User: The target is the sulfur relay protein TusB/DsrH from Spongiibacter.

Target sequence: MTLHILQTRQSLQRALPAIAAEDCLLLLADACYLALSDTLPKSHSVYALTDDAILRGITLPDTISGIDMAEFVELSGQHTHSASW

Starting nanobody, numbered sequentially: QVQLQESGGGLVQAGGSLRLSCAASGYTSGIDIMGWYRQAPGKEREFVAAIDYDGDTYYADSVKGRFTISRDNAKNTVYLQMNSLKPEDTAVYYCAAEESGEGTRIYWGQGTQVTVSS

Predicted structure:
């Protein structure tokens, strides 16, 4: 079970071939703009760092869970692997 | 330091159109994301639209289908075409930009007033 950390809008396309059925996505920085598009896989859990979304004025849809830095650390510890893209 | 110069605001009747422009200067690493935000009196600043260097666009639901964002990369200028304007679109519109490789800082323009009369 891998947590895929996306740091740019382009990170999603690089990560897609490596996303397994039980994996999760985390949106950081300007990857948070992906919350406004239909490009995210709907079958996987998606998280976003709330501070990065707030900085950009992005209202996260109900399908994306906003988390803070402490929750990010906890989420990383709950996954066997993390990959940054 | 990045500087943003907005223009194109004004007074227009409901159903009308306006085009906003914003030119960026003073950047050192290039400008990746450019966009527009707005703030009505007594409300928080809200996201309107953004466009990245590759031309990918992002819109708030409230403006989809009525507003179109575009950019001229050679001039680092972003445009917002606002059609079918409603009184609810009345706000100060702010240009915003993020430098390439910078994820924690947004630069802001001074704002331009858009007023839509009924």
């Amino acid at each position: 079970m891998t947590l895929h950390i996306l740091q740019t809008r382009q990170s999603l396309q690089r990560a897609l071939p490596a996303i397994a059925a039980e994996d999760c996505l985390l949106l950081l920085a300007d990857a948070c703009y992906l919350a406004l598009s239909d490009t995210l896989p709907k079958s996987h859990s998606v998280y976003a760092l709330t501070d990065d979304a707030i900085l950009r004025g992005i209202t996260l849809p109900d399908t994306i869970s906003g988390i803070d830095m402490a929750e990010f650390v906890e989420l990383s510890g709950q996954h066997t692997h993390s990959a940054s893209w | 330091q990045v500087q943003l110069q907005e223009s194109g605001g004004g007074l227009v009747q409901a159903g009308g159109s306006l085009r906003l422009s914003c030119a960026a200067s003073g950047y050192t690493s290039g400008i990746d994301i450019m966009g527009w935000y707005r703030q009505a009196p007594g409300k928080e600043r809200e996201f309107v639209a953004a466009i990245d260097y590759d031309g990918d666009t992002y819109y708030a639901d409230s403006v989809k289908g009525r507003f179109t964002i575009s950019r001229d990369n050679a001039k680092n200028t972003v445009y917002l075409q606002m059609n079918s304007l409603k009184p609810e679109d009345t706000a100060v519109y702010y240009c915003a930009a993020e430098e390439s490789g910078e994820g924690t800082r947004i630069y802001w323009g001074q704002g331009t007033q858009v007023t839509v009369s009924s």

Advisor: All structures and binding effects here are computed predictions, with none measured in a laboratory.

User: True or false: Y58G is predicted to outperform the starting design.

Advisor: False, it is predicted to underperform badly. The binder's Tyr58, in CDR2, packs against target Arg9, Tyr33 and Leu36. With glycine the complex has no reliable pose, suggesting that the ring supplies essential packing.

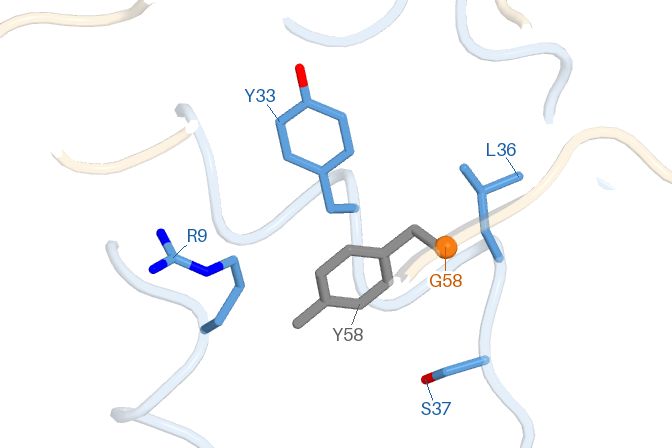
Y58G overlaid on the earlier pose near target Arg9, Tyr33 and Leu36, with the old side chain gray, the new orange and target residues blue. The close-ups each come from a single predicted structure, whose polar contacts are dashed; some don't hold up in repeat predictions, and the text doesn't count them.

User: Would swapping the running best for D32N/Y59R improve predicted binding?

Advisor: No, a setback, and the pose becomes uncertain. In CDR1, binder Asp32 forms a salt bridge with target Arg9, though near the like-charged target Asp30. Neutral asparagine cannot keep that bridge. Binder Tyr59, in CDR2, has no steady contact, and either change could be responsible.

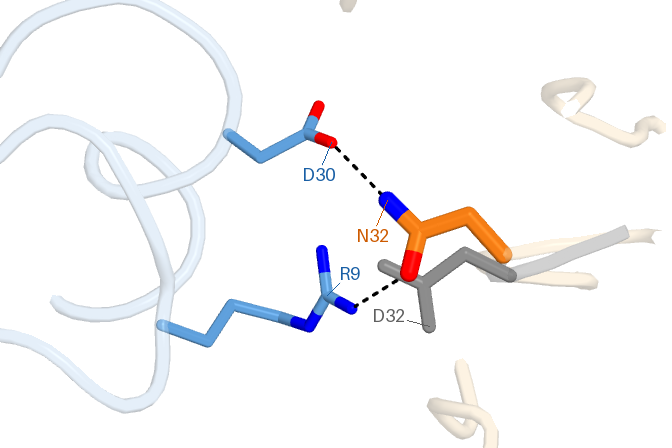
D32N beside target Arg9 and Asp30.

User: What is the net effect of I33F?

Advisor: A large predicted loss in binding. Binder Ile33, in CDR1, packs against target Arg9 and Tyr33. Phenylalanine leaves no convincing pose, perhaps because its ring fits poorly in this particular arrangement.

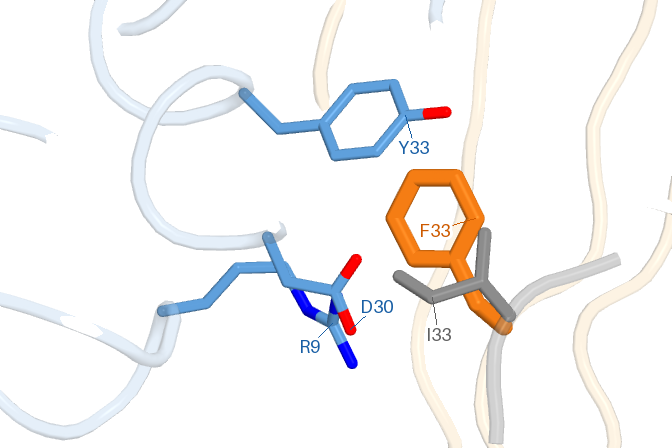
I33F near target Arg9, Asp30 and Tyr33.

User: Does I106R bind less or more avidly than the running best?

Advisor: Far less avidly, by prediction, with no settled pose. Binder Ile106, in CDR3, rests on target Leu55 and Arg56. A positive charge may be unwelcome while this position faces that arginine.

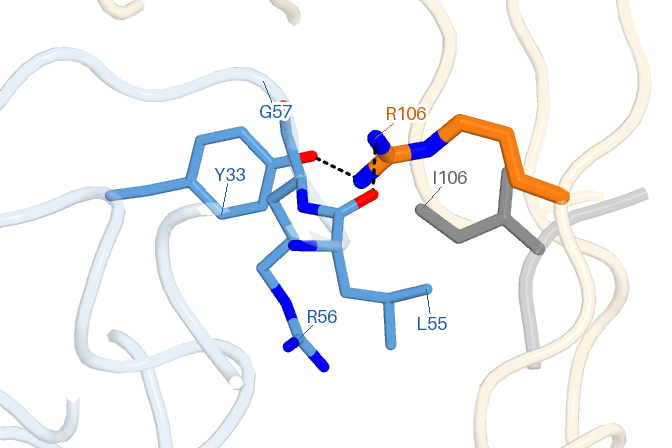
I106R near target Tyr33, Leu55 and Arg56.

User: True or false: D54R/Y58P would outperform the running best.

Advisor: False, it is predicted to fall far short, and its placement is uncertain. In CDR2, binder Asp54 hydrogen-bonds to target Gln10, and arginine reverses its charge. Proline removes the binder's Tyr58 ring, a plausible cause given Y58G, though the effects cannot be separated.

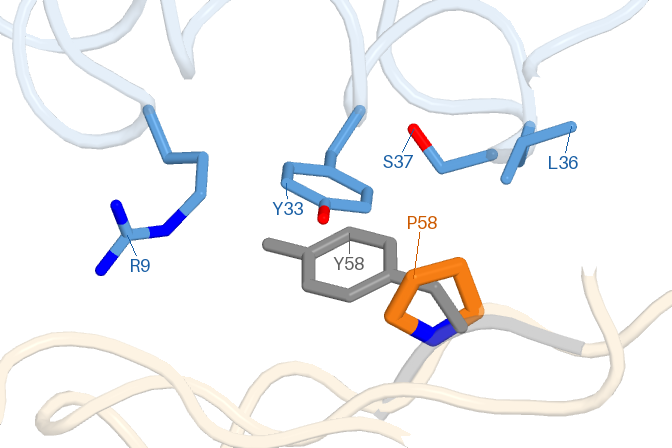
Y58P overlaid on the earlier pose near target Arg9, Tyr33 and Leu36.

User: Would switching to Y59R alone be an improvement?

Advisor: No, a predicted setback. Binder Tyr59 makes no steady contact, so the contacts do not explain why arginine unsettles the pose. It does mean the earlier D32N/Y59R loss cannot be pinned on D32N.

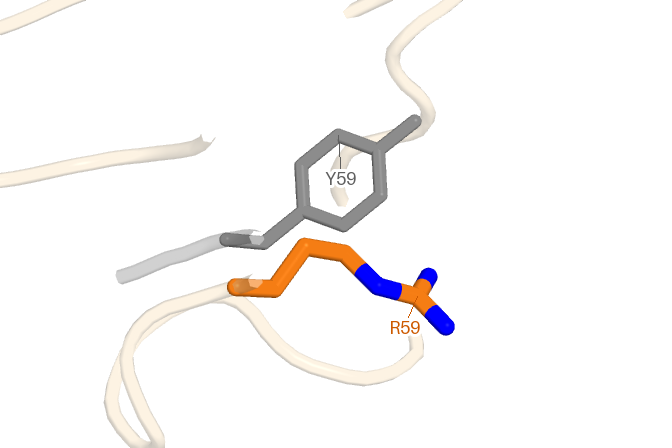
Y59R, with no target residue close enough to draw.

User: What net effect does G103R have?

Advisor: A predicted gain, making it the running best. Binder Gly103, in CDR3, hydrogen-bonds through its backbone to target Arg56. Arginine keeps that bond, packs against target Ala29 and Asp52, and forms a salt bridge with that aspartate. Reaching this acidic partner probably accounts for the gain.

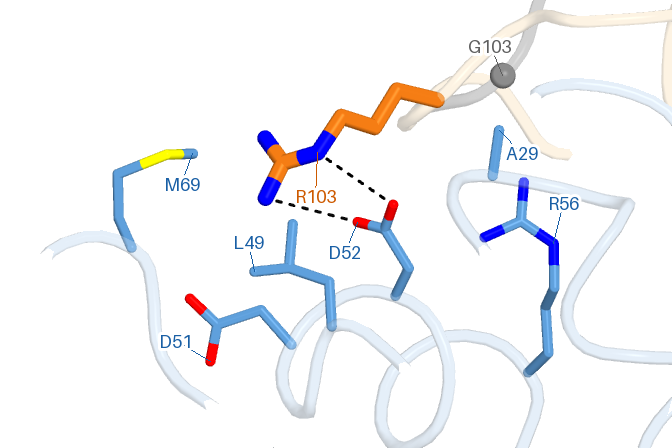
G103R near target Ala29, Asp52 and Arg56.

User: Added to that, does I33F/I106R bind less or more avidly?

Advisor: More avidly, the prediction says, and both changes carry forward. Binder Phe33 packs against target Arg9 and Tyr33, as isoleucine did. Binder position 106 trades packing on target Leu55 for a hydrogen bond to target Tyr33.

The pose also shifts. Binder Phe47 and Tyr59 gain backbone-to-backbone hydrogen bonds with target Gly57 and Leu36, respectively, and binder Lys64 gains a salt bridge with target Asp38. Binder Tyr37 loses its contacts with target Arg56, while binder Asp32 escapes the repulsion of target Asp30. Each change failed alone in the starting design, so the gain seems to depend on their pairing, on binder Arg103, or both.

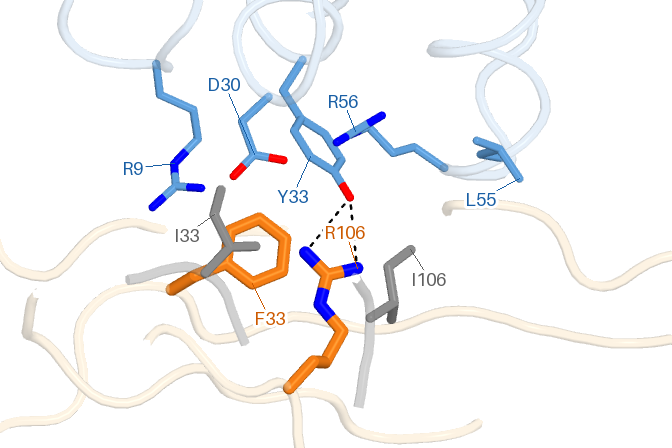
I33F/I106R near target Arg9, Tyr33, Leu55 and Arg56.

User: True or false: E98T would outperform this running best.

Advisor: False, it is predicted to do far worse. Binder Glu98, in CDR3, now forms a salt bridge with target Arg9 while lying near target Asp30. Short, neutral threonine yields no dependable pose, suggesting that the bridge outweighs the repulsion.

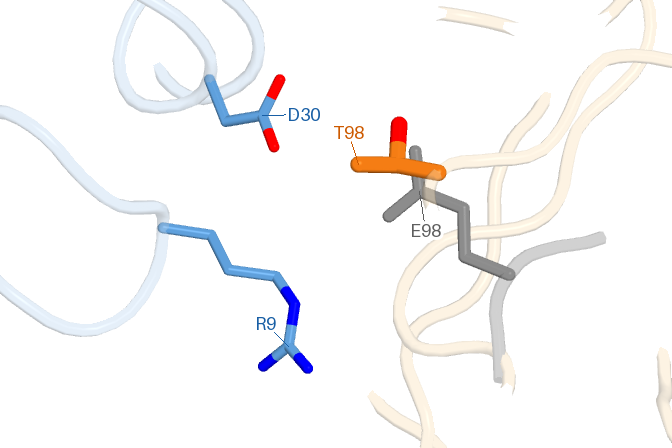
E98T beside target Arg9 and Asp30.

User: Would moving to F33M improve binding?

Advisor: No, a large predicted setback, without a well-defined pose. Methionine is hydrophobic but flexible, and the shifted interface may need binder Phe33's flat ring against target Arg9 and Tyr33.

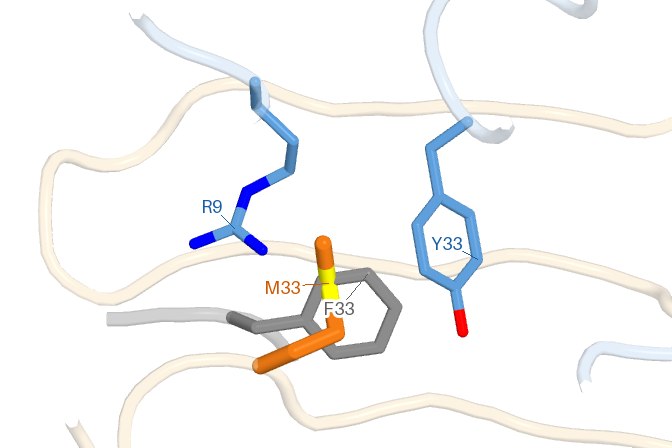
F33M beside target Arg9 and Tyr33.

User: What is the net effect of R106Y?

Advisor: A large loss in predicted binding, with the pose in doubt. Binder Arg106 hydrogen-bonds to target Tyr33. Tyrosine can also donate a hydrogen bond, but its rigid, uncharged ring may not offer the geometry this pose needs.

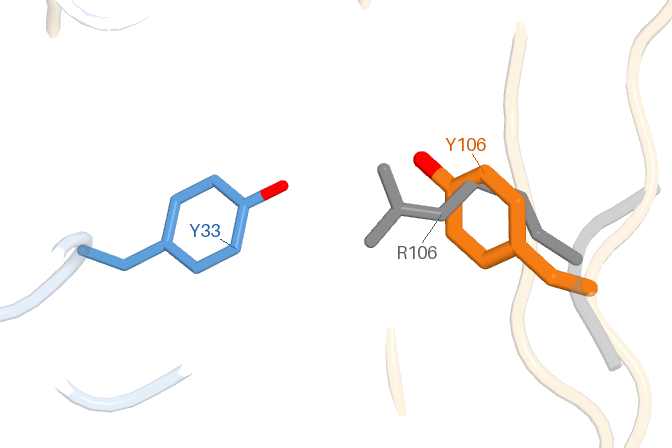
R106Y overlaid on the earlier pose beside target Tyr33.

User: On the current running best, does Y59R bind less or more avidly?

Advisor: It is predicted to bind more avidly and becomes the running best. Tyrosine and arginine make the same backbone-to-backbone hydrogen bond with target Leu36, so the contacts leave the gain unexplained. This change hurt the starting design, so its value may depend on the shifted pose.

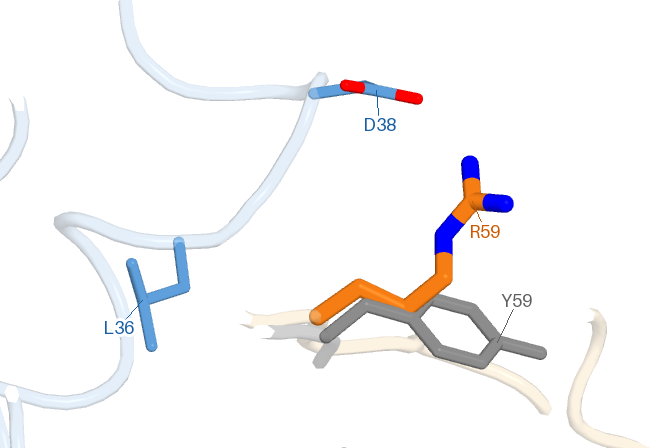
Y59R near target Leu36 and Asp38.

User: True or false: S100T would outperform the running best.

Advisor: False, the two are predicted to roughly tie, so serine stays. Neither residue at this CDR3 position touches the target steadily, which probably leaves the extra methyl group little to do.

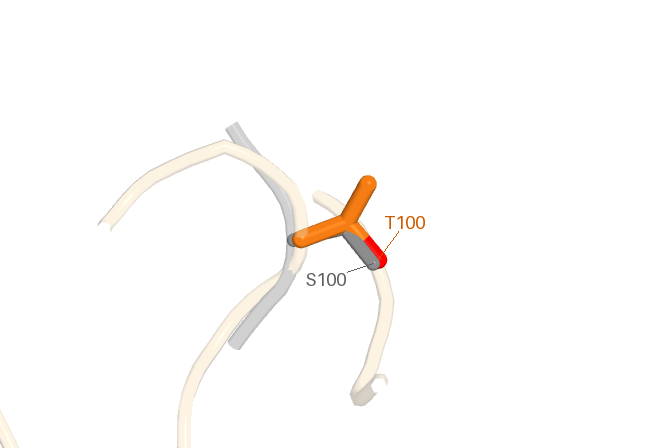
S100T, with no target residue within drawing range.

User: Would adopting D52Q/Y58R be an improvement?

Advisor: No, a major predicted setback, in a different pose. Binder Asp52, in CDR2, packs against target Arg9 and forms a salt bridge with it. Glutamine keeps the packing but loses the bridge, instead hydrogen-bonding to target Asp30 and Tyr33 and packing on the latter.

Binder Tyr58 covers target Arg9, Tyr33, Leu34 and Ser37, whereas arginine packs against target Tyr33 and Leu36 and hydrogen-bonds to the backbone of target Arg56 and Gly57. The new bonds apparently cannot replace the bridge and ring, though neither change is isolated.

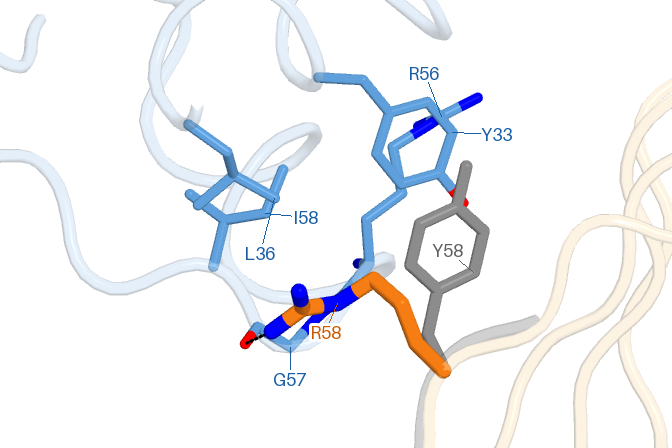
Y58R near target Tyr33, Leu36, Arg56 and Gly57, with the old binder overlaid on the new pose.

User: What net effect comes from D56T?

Advisor: Essentially none is predicted, so aspartate stays. Binder Asp56, in CDR2, has no steady contact. Threonine grazes target Ser37 and Thr39, and neighboring binder Thr57 gains a backbone hydrogen bond to that serine, apparently too little to matter.

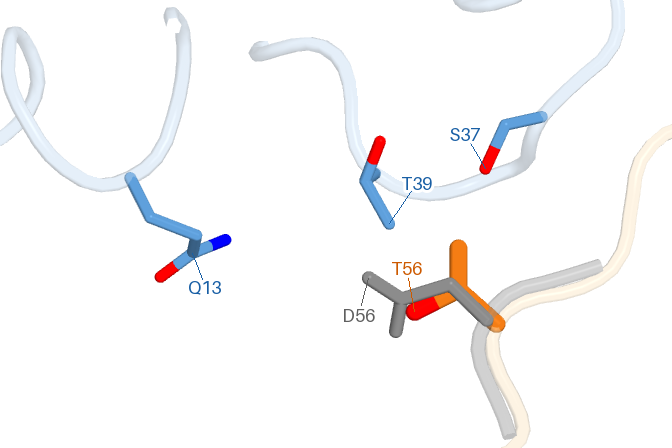
D56T near target Ser37 and Thr39.

User: Does F33L bind less or more avidly?

Advisor: Much less avidly, as modelled. Leucine keeps phenylalanine's packing on target Arg9 but loses target Tyr33, and binder Asp52 loses its salt bridge with target Arg9. The ring seems to span both target residues and help hold that bridge in place.

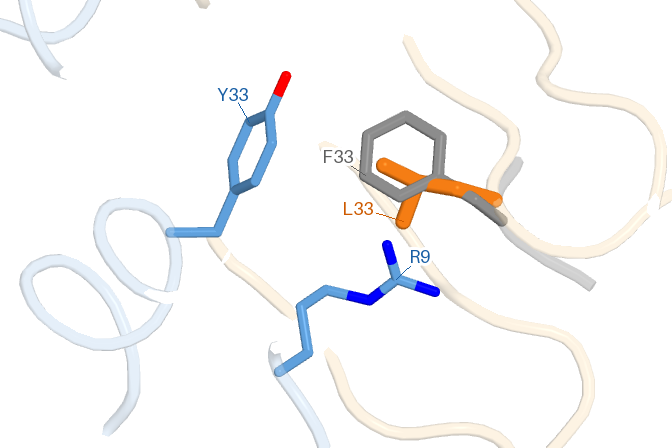
F33L beside target Arg9 and Tyr33.

User: True or false: D32S/Y58E would outperform the running best.

Advisor: False, it is predicted to be far weaker, with no trustworthy pose. Serine removes the charge that binder Asp32 pairs with target Arg9, and glutamate replaces binder Tyr58's broad packing surface with a charged group. Either could contribute.

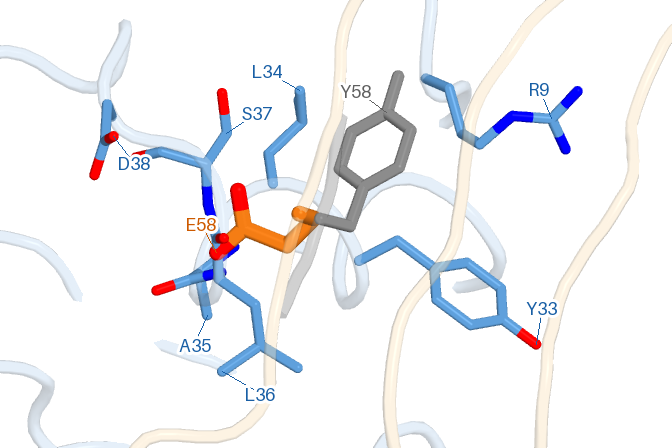
Y58E overlaid on the earlier pose near target Arg9, Tyr33, Leu34 and Ser37.

User: Which design is best overall, and what does this target want?

Advisor: The best carries I33F/Y59R/G103R/I106R. It is predicted to bind far better than the start, with a confidently modelled interface.

Final sequence: QVQLQESGGGLVQAGGSLRLSCAASGYTSGIDFMGWYRQAPGKEREFVAAIDYDGDTYRADSVKGRFTISRDNAKNTVYLQMNSLKPEDTAVYYCAAEESGERTRRYWGQGTQVTVSS

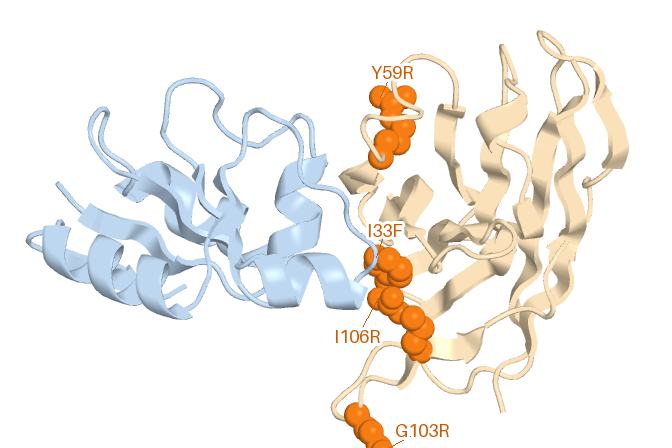
The final complex, with the target pale blue, the binder pale orange and side chains that differ from the start as orange spheres.

The predictions favor a binder built around target Arg9 and Tyr33. Acidic side chains at binder positions 32, 52 and 98 pair with the arginine, although only Glu98 is tested by a single change. Aromatic rings at binder positions 33 and 58 pack against both target residues, while binder Tyr37 and Arg106 hydrogen-bond to the tyrosine. Binder Phe47 adds packing on target Tyr33 and Leu36, and binder Lys64 pairs with target Asp38.

Arginine is also favored at binder positions 59 and 103, though the former bonds only through its backbone and the latter shows no steady contact in the final pose. The modest changes at binder positions 56 and 100 make little difference.

The predictions argue against removing the Tyr58 ring, neutralizing the acids around target Arg9, or, in the final pose, replacing Phe33 with methionine or leucine, or Arg106 with tyrosine. They also favor keeping Phe33, Arg59 and Arg106 in the combination where they work, since each alone is predicted to weaken the starting design.